Side-chain changes in a nanobody against a bacterial peroxiredoxin

Our target is a bacterial thioredoxin-dependent peroxiredoxin: MNPLKAGDIAPKFSLPDQDGEQVNLTDFQGQRVLVYFYPKAMTPGCTVQACGLRDNMDELKKAGVEVLGISTDKPEKLSRFAEKELLNFTLLSDEDHQVCEQFGVWGEKTFMGKTYDGIHRISFLIDADGKWNMSLTTSKPATTTTWC

Our starting nanobody, numbered sequentially rather than by an antibody scheme, is: QVQLQESGGGLVQAGGSLRLSCTTSGFTLVSYYISWFRQAPGEEREFVGEIDAYGGSTRYADSVKGRFTISRDNAKNTFYLQMNSLKTEDTAVYYCARTRPTYTDYSNPKLASPWGQGTQVTVSS

A model of the two together, with the target as the first chain:
């Protein structure tokens, strides 16, 4: 696993959102974009992270930051996650994990003595410079005061 | 299927009031703002105001601030634009749209998609 780092160019992607509609990274030209990867919707750690972003969306909007949350969950599960937890930002479905691999966040994990491949929780802040430069990469849960 | 449908337009005298409705369906409402835009003949579509479907926070264009109020009904899928102290320059076709909470470039309407047919508001002097 080799995550992209600050200074790298973010891969351009197109993924369906929680309603099945395609969202392109290039739709957000001129804005900073916080792309965060999380293993699985509706689990405790992923829920805490998502709710933290939800609670800071006013600050993120003032800072001109778009939030895109990416997991391998199907769009229908992402819709339920957003409704259950009142998530006021975009969730994207990377079912075949190709975008996760492009960002270098797909790799080996161990749970209950079994190994498998999955998403490592890593966040990326993409600049508004039109060149898709990443200004920040972190495994620490994103907050508006830390990342802006 | 994503749908936003406007209604409630009509003819009203200057100084009067009118309430527009926006009925929504087919999308995860909590994840978006609901925004109102208007377009007068020969002009570009302009932002009027928006409401955060999650928290109910509102924001308005300076030209309508203090006169227009956006609200949501208790059933959660209908939004209102209450227009008070109407002026002849408020004459336009009014549209509601969904917008992403952190996106503020209203000159790029593809992120405020889809558009309905709109509802005509005519303010006579």
């Amino acid at each position: 696993m080799n995550p992209l780092k600050a200074g790298d160019i973010a891969p351009k992607f197109s993924l369906p959102d929680q309603d099945g509609e395609q969202v392109n990274l290039t739709d957000f030209q001129g804005q900073r974009v916080l792309v965060y990867f999380y293993p699985k919707a509706m689990t405790p750690g992923c829920t805490v992270q998502a709710c933290g972003l939800r609670d800071n969306m006013d600050e993120l909007k003032k800072a001109g930051v778009e939030v895109l949350g990416i997991s391998t969950d199907k769009p229908e599960k992402l819709s339920r996650f957003a409704e259950k937890e009142l998530l006021n930002f975009t969730l994207l479905s990377d079912e075949d994990h190709q975008v996760c691999e492009q960002f270098g966040v797909w790799g080996e994990k161990t749970f209950m003595g079994k190994t498998y491949d999955g998403i490592h929780r890593i966040s990326f802040l993409i600049d508004a410079d039109g060149k898709w430069n990443m200004s920040l990469t972190t495994s620490k849960p994103a907050t508006t005061t830390t990342w802006c | 299927q994503v749908q936003l449908q406007e209604s409630g337009g009509g003819l009203v005298q200057a100084g009067g009031s009118l309430r527009l409705s926006c009925t929504t369906s087919g999308f995860t409402l909590v994840s978006y703002y609901i925004s109102w835009f208007r377009q007068a003949p020969g002009e570009e579509r302009e932002f009027v105001g928006e409401i955060d479907a999650y928290g109910g926070s509102t924001r308005y264009a300076d030209s309508v601030k203090g006169r227009f109020t956006i609200s949501r009904d208790n059933a959660k899928n209908t939004f209102y634009l209450q227009m008070n102290s109407l002026k002849t320059e408020d004459t336009a076709v009014y549209y509601c749209a969904r917008t992403r909470p952190t996106y503020t470039d209203y000159s790029n309407p593809k992120l405020a998609s889809p558009w309905g047919q709109g509802t005509q508001v005519t303010v006579s002097s």

Every structure here is a computed model, and every binding outcome is a prediction drawn from those models rather than a measurement.

The first trial makes two changes to the nanobody, Val30Ile in CDR1 and Arg98Ile in CDR3. The predicted interaction with the target suffers badly, and the starting design remains our baseline. Val30 rests against the target's Ala82, Glu83 and Leu86, while Arg98 forms a salt bridge with its Glu21. Isoleucine adds bulk at the first site and removes the charge at the second. Either could hurt, but the variant cannot be placed reliably on the target.

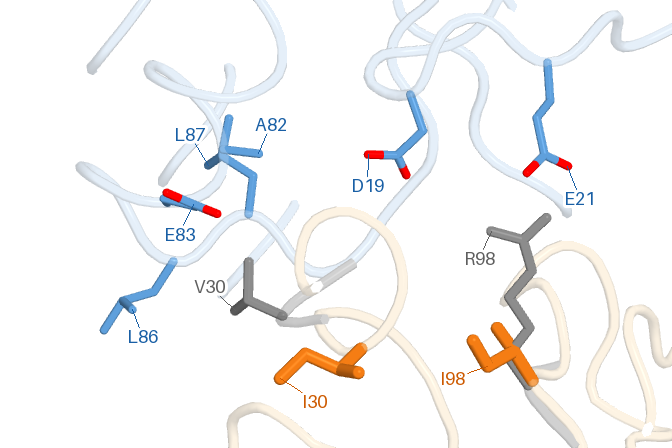
Val30Ile and Arg98Ile are laid onto the earlier pose near target Glu21, Ala82, Glu83 and Leu86, with old side chains gray, new ones orange and target residues blue. These views use one predicted model apiece and draw its polar contacts as dashes; the description keeps to bonds found in a majority of the models.

The second trial pairs Ser31Thr in CDR1 with Tyr103Phe in CDR3. This variant is predicted to bind the target better. Ser31 hydrogen-bonds to the target's Gln18 and Leu87 backbone. Threonine keeps the first bond, loses the second and, with its extra methyl group, settles against target Gln18 and Phe89. Phe103 gives up the tyrosine's contact with target Gln31, while the neighboring Thr102 gains a side-chain hydrogen bond to that glutamine. A snugger fit at position 31 is a plausible reason, though neither change is tested alone. Both enter the baseline.

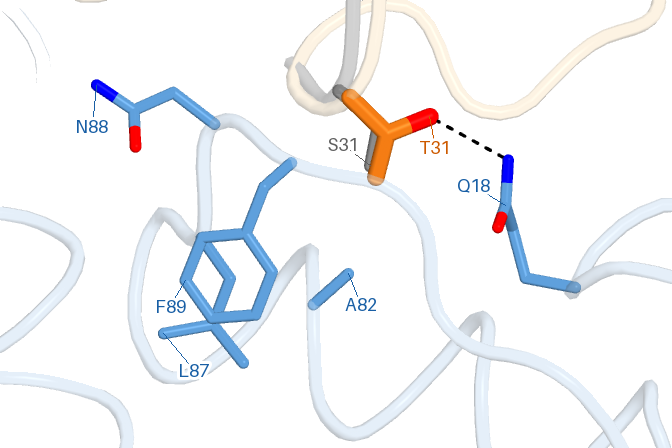
Ser31Thr is shown with target Gln18, Leu87 and Phe89.

Next come Val30Asp in CDR1, Arg59Gln in CDR2 and Thr102Arg in CDR3. In silico, affinity declines steeply relative to the baseline, and no trustworthy complex emerges. Arg59 has no lasting contact to lose. Aspartate, however, puts a charge where valine meets the target's nonpolar Ala82 and Leu86. Arginine may also be too long for the site where Thr102 hydrogen-bonds to target Gln31 and Glu66, and it brings a positive charge near target Lys61. We keep none of these.

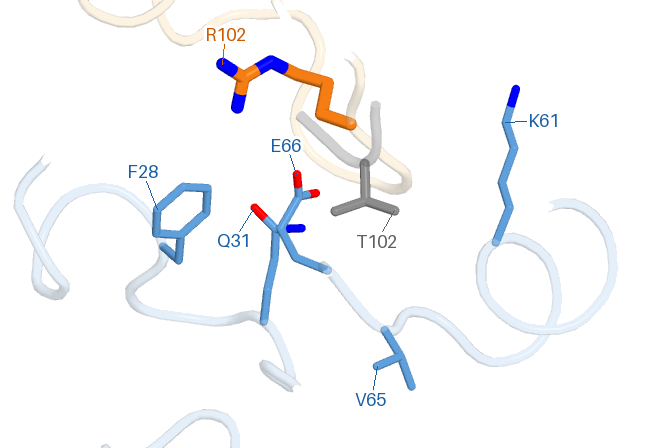
Thr102Arg is shown with target Gln31, Lys61 and Glu66.

The fourth trial combines Phe27His and Tyr33His in CDR1 with Leu111Gly in CDR3. Its modelled binding falls far short of the baseline, which stays. Before the changes, Phe27 grazes target Asp19, Tyr33 lies against target Lys61, and Leu111 against target Asp27. All three replacements are smaller, so they may remove packing or support for the loops. Without a dependable model of the complex, that remains a guess.

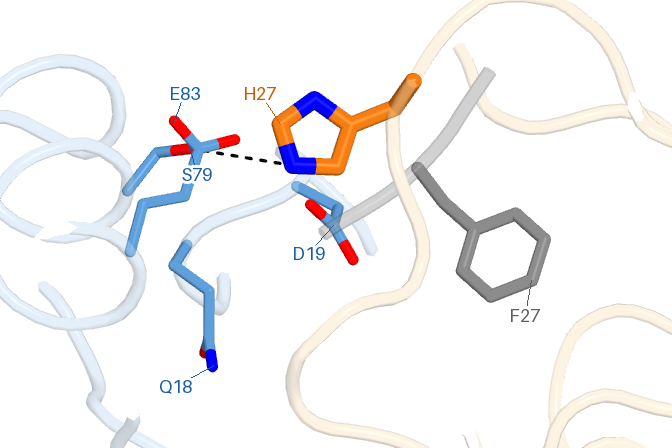
Phe27His is shown with target Gln18, Asp19, Ser79 and Glu83.

Now take Thr28Arg and Val30Leu in CDR1, with Arg100Tyr in CDR3. The computed interaction suffers heavily, leaving no credible binding arrangement, and the baseline holds. Thr28 hydrogen-bonds to the target's Asp19 and Ser79 while fitting against its Gln18 and Glu83, a job that suits a short hydroxyl side chain. Arg100 forms a salt bridge with target Asp17, which tyrosine cannot reproduce. Leucine also enlarges the side chain facing target Ala82 and Leu86. Any of these could contribute.

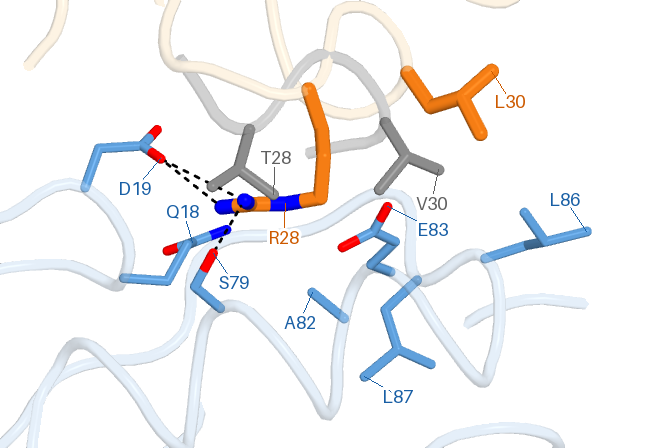
Thr28Arg and Val30Leu are shown with target Asp19, Ser79, Ala82 and Leu86.

The sixth trial brings Tyr54Gly in CDR2, with Thr99Leu and Pro101Asn in CDR3. The variant is expected to bind the target better. Pro101 touches target Met57 and makes a backbone hydrogen bond to target Lys61. Asn101 instead lies against target Asn88 and hydrogen-bonds to its backbone, something proline's ring cannot do. Glycine gives up Tyr54's contacts with the target's Arg54, Leu86 and Asn88, and the binder's Thr102 loses its contact with target Lys61. Position 99 has no stable contact before or after. The new amide or a freer loop may outweigh the losses, but we cannot divide the credit. All three changes join the baseline.

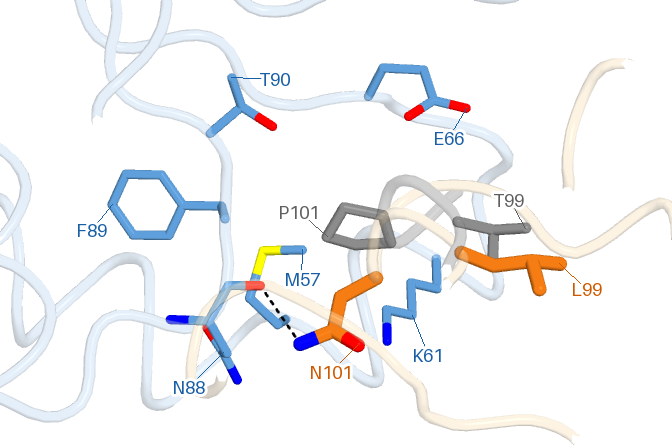
Pro101Asn and Thr99Leu are shown with target Met57, Lys61, Asn88 and Phe89.

We move to Tyr32His in CDR1 and Arg100Lys in CDR3. In silico, affinity declines relative to the baseline, so neither is kept. Position 32 only brushes the target with either ring. Lys100 preserves the salt bridge to target Asp17 and adds one to Glu21, but loses arginine's hydrogen bond to target Thr90. Elsewhere, the binder's Thr102 and Tyr106 gain contacts, while its Tyr33 leaves target Lys61. These mixed shifts do not clearly explain the decline, though arginine's broad hydrogen-bonding group may offer something beyond charge.

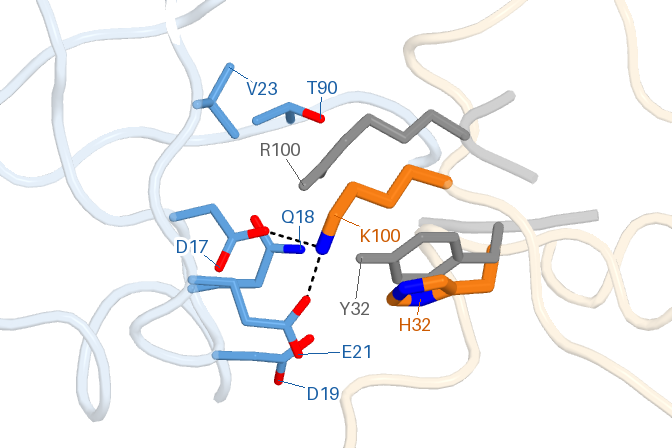
Arg100Lys and Tyr32His are shown with target Asp17, Asp19, Glu21 and Thr90.

The eighth trial stays within CDR1, with Phe27Arg, Thr28Asn and Thr31His. Predicted binding greatly underperforms the baseline, and the changes are dropped. The variant has no reliable placement, so we reason from the old contacts. Asparagine is polar, but may lack the geometry for Thr28's bonds to target Asp19 and Ser79. Histidine may crowd the spot where Thr31 meets target Gln18 and Phe89. Arginine replaces an aromatic ring that hardly reaches the target but could support the loop.

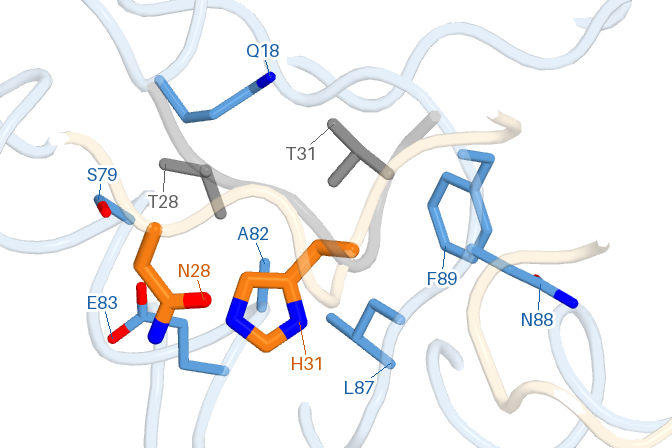
Thr31His and Thr28Asn are laid onto the earlier pose near target Gln18, Ser79, Glu83 and Phe89.

The ninth trial is a single change in CDR3, Thr102Ser. The predicted interaction is essentially unaffected. In the current baseline, Thr102 sits against target Glu66 and hydrogen-bonds to it, whereas serine only skims the target's Lys61 and Glu66. This suggests that, in this arrangement, neither the methyl group nor that bond contributes much. The baseline keeps threonine.

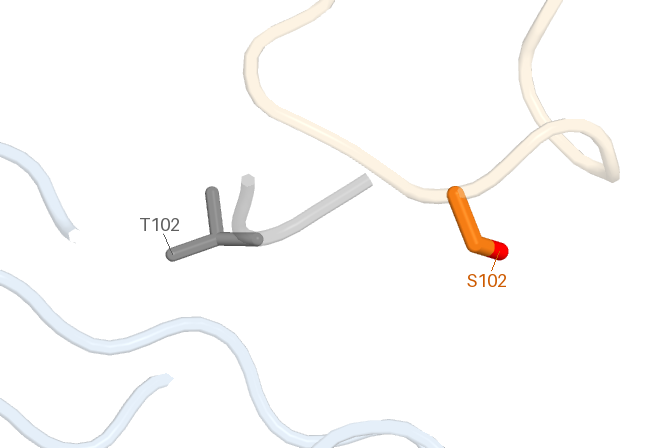
Thr102Ser is shown with the old binder laid onto the new pose.

The tenth trial is a single change in CDR2, Gly55Ser. The variant is predicted to bind the target far better, and becomes the baseline. Gly55 has no lasting contact, and serine makes only a glancing one with target Asn88, too little to explain the gain. More happens in CDR3: Asn101 gains a hydrogen bond to the backbone of target Phe89, while Thr102 bonds to the backbone of target Val67 and leans on Phe89. Meanwhile, the binder's Val30, Tyr33 and Arg100 give up interactions with the target's Leu86, Lys61 and Thr90, respectively. Serine is less flexible than glycine, so it may steady CDR2 and help the neighboring CDR3 seat differently.

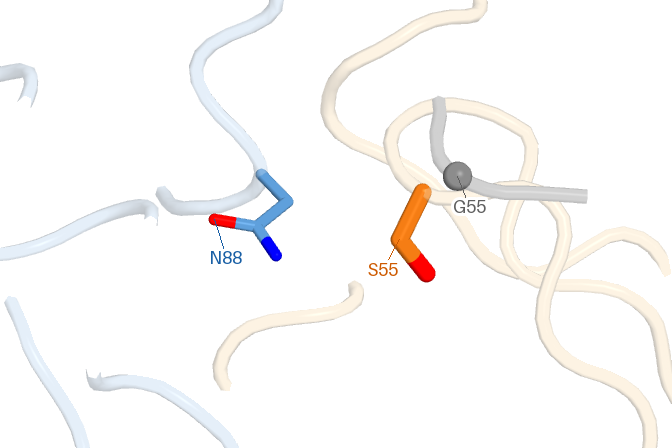
Gly55Ser is shown with target Asn88.

Next are Leu29Ser in CDR1, with Asn101Lys and Thr102Ser in CDR3. Computed affinity drops sharply from the baseline, with no convincing complex, and we keep none of them. Leu29 has no regular target contact but may anchor its loop. Lysine is unlikely to reproduce Asn101's bond to the target's Phe89 backbone, and it adds positive charge near target Lys61. Thr102Ser is neutral in the ninth trial, but Thr102 now lies against the target's Phe28 and Phe89, so we cannot assume it is still harmless.

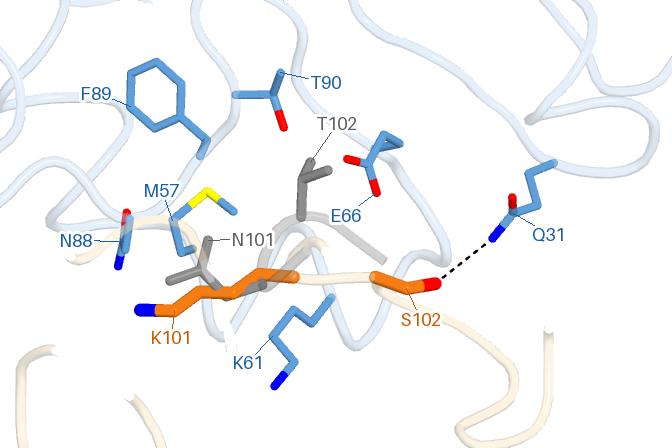
Thr102Ser and Asn101Lys are shown with target Lys61, Glu66, Asn88 and Phe89.

The twelfth trial makes Arg98Lys and Thr104His, both in CDR3. Modelled binding trails the baseline by a wide margin, so both are set aside. Lysine retains the salt bridge to target Glu21. Thr104, however, hydrogen-bonds to the target's Gln31 and Glu66 and nestles against its Lys61 and Gly64, and histidine holds none of these contacts. The binder's Asn101 and Thr102 lose hydrogen bonds too, although its Val30 and Arg100 gain contacts. The likeliest reading is that the larger ring unseats this stretch of CDR3, though Arg98Lys may share the blame.

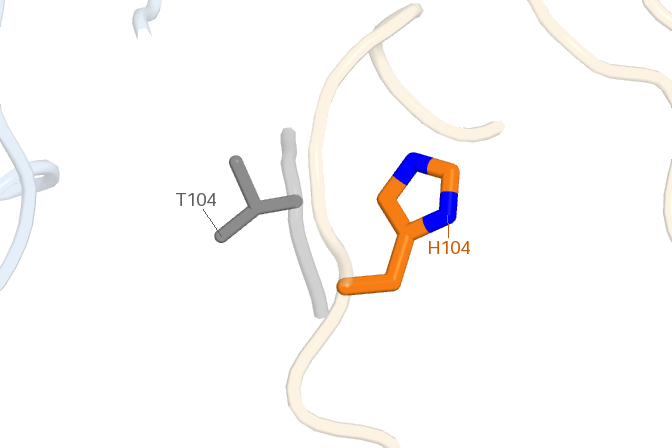
Thr104His is shown with the old binder laid onto the new pose.

Now consider Thr28Tyr in CDR1, with Arg100Ser and Phe103Tyr in CDR3. The variant is expected to bind the target far worse, and the baseline stands. Its position on the target is uncertain, but tyrosine probably cannot fit where Thr28 bonds to target Asp19 and Ser79, and serine cannot form Arg100's salt bridge with target Asp17. Phe103Tyr restores the original hydroxyl on a ring that now rests against target Phe28.

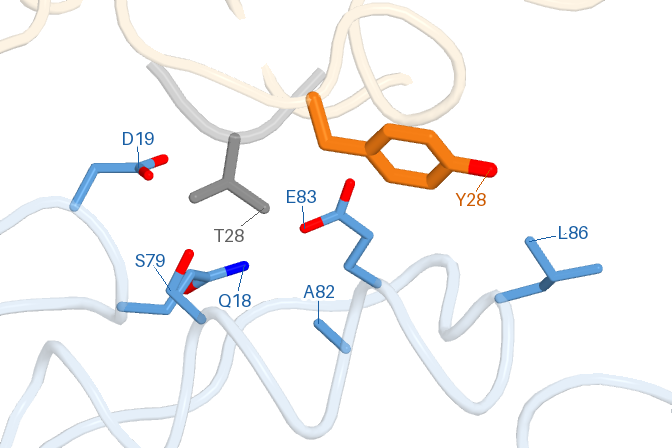
Thr28Tyr is shown with target Gln18, Asp19, Ser79 and Glu83.

The fifteenth trial changes each loop, with Phe27Tyr in CDR1, Gly54Thr in CDR2 and Arg98Ser in CDR3. The predicted interaction suffers severely, with no dependable placement, and the baseline is unchanged. Phe27 only grazes target Asp19, as Gly54 does target Leu86 and Asn88. The clearest loss is Arg98's salt bridge to target Glu21, though a branched threonine could also strain CDR2.

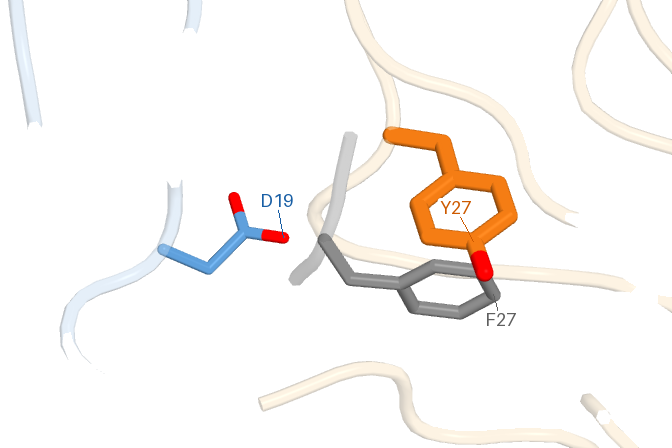
Phe27Tyr is laid onto the earlier pose near target Asp19.

Then come Arg100Tyr and Thr102Ala in CDR3. In silico, affinity falls far below the baseline, again without a reliable complex, and neither change is kept. Tyrosine removes the charge that pairs with target Asp17. Alanine lacks the hydroxyl that bonds to the target's Val67 backbone and offers less surface to its Phe28 and Phe89. Either loss, or both, could account for the result.

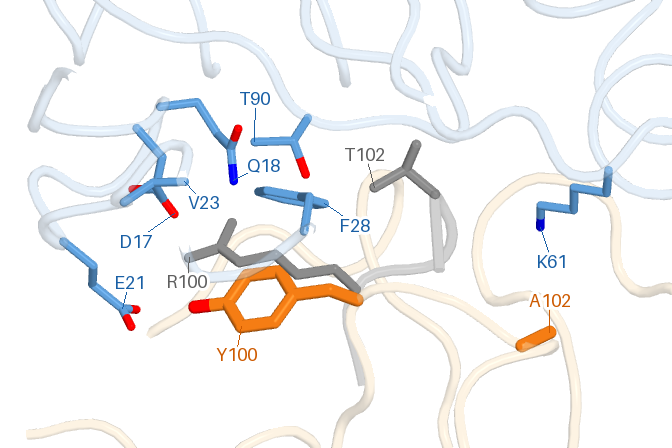
Thr102Ala and Arg100Tyr are laid onto the earlier pose near target Asp17, Phe28, Lys61 and Thr90.

The best design overall comes from the tenth trial and carries Ser31Thr, Tyr54Gly, Gly55Ser, Thr99Leu, Pro101Asn and Tyr103Phe. Its interface is modelled with confidence, and it is predicted to bind far better than the starting nanobody.

Here is its sequence: QVQLQESGGGLVQAGGSLRLSCTTSGFTLVTYYISWFRQAPGEEREFVGEIDAGSGSTRYADSVKGRFTISRDNAKNTFYLQMNSLKTEDTAVYYCARLRNTFTDYSNPKLASPWGQGTQVTVSS

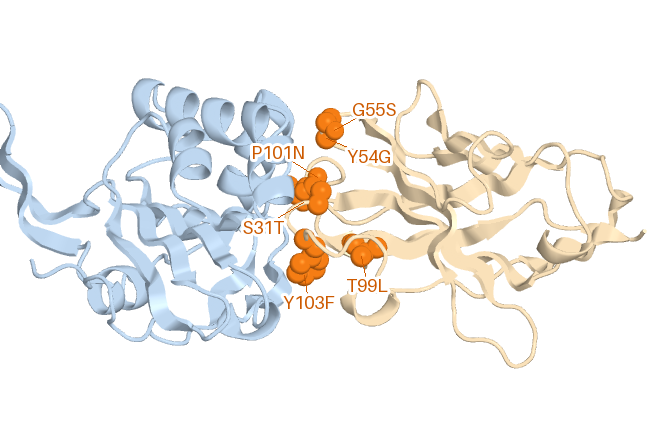
The whole final complex is shown with the target pale blue, the binder pale orange and the side chains that differ from the start as orange spheres.

So what does this target want? In the binder's CDR1, the predictions favor compact side chains: Thr28 to bond with target Asp19 and Ser79, Val30 to fit against target Ala82 and Glu83, and Thr31 to meet target Gln18 and Phe89. Tyr33 adds a hydrogen bond to target Lys61. In CDR3, they favor arginines at 98 and 100, facing the target's Glu21 and Asp17. Small polar residues follow, with Asn101 and Thr102 bonding to the target's backbone and Thr104 to its Gln31 and Glu66, while Phe103 offers an aromatic ring to target Phe28. In CDR2, they strongly favor serine over glycine at 55, even though it scarcely reaches the target.

The predictions disfavor variants that remove the positive charge at 98 or 100, or put bulky or charged side chains at 28, 30, 31, 101, 102 or 104. Those warnings all come from combined changes, so they are firmer as a pattern than for any single position.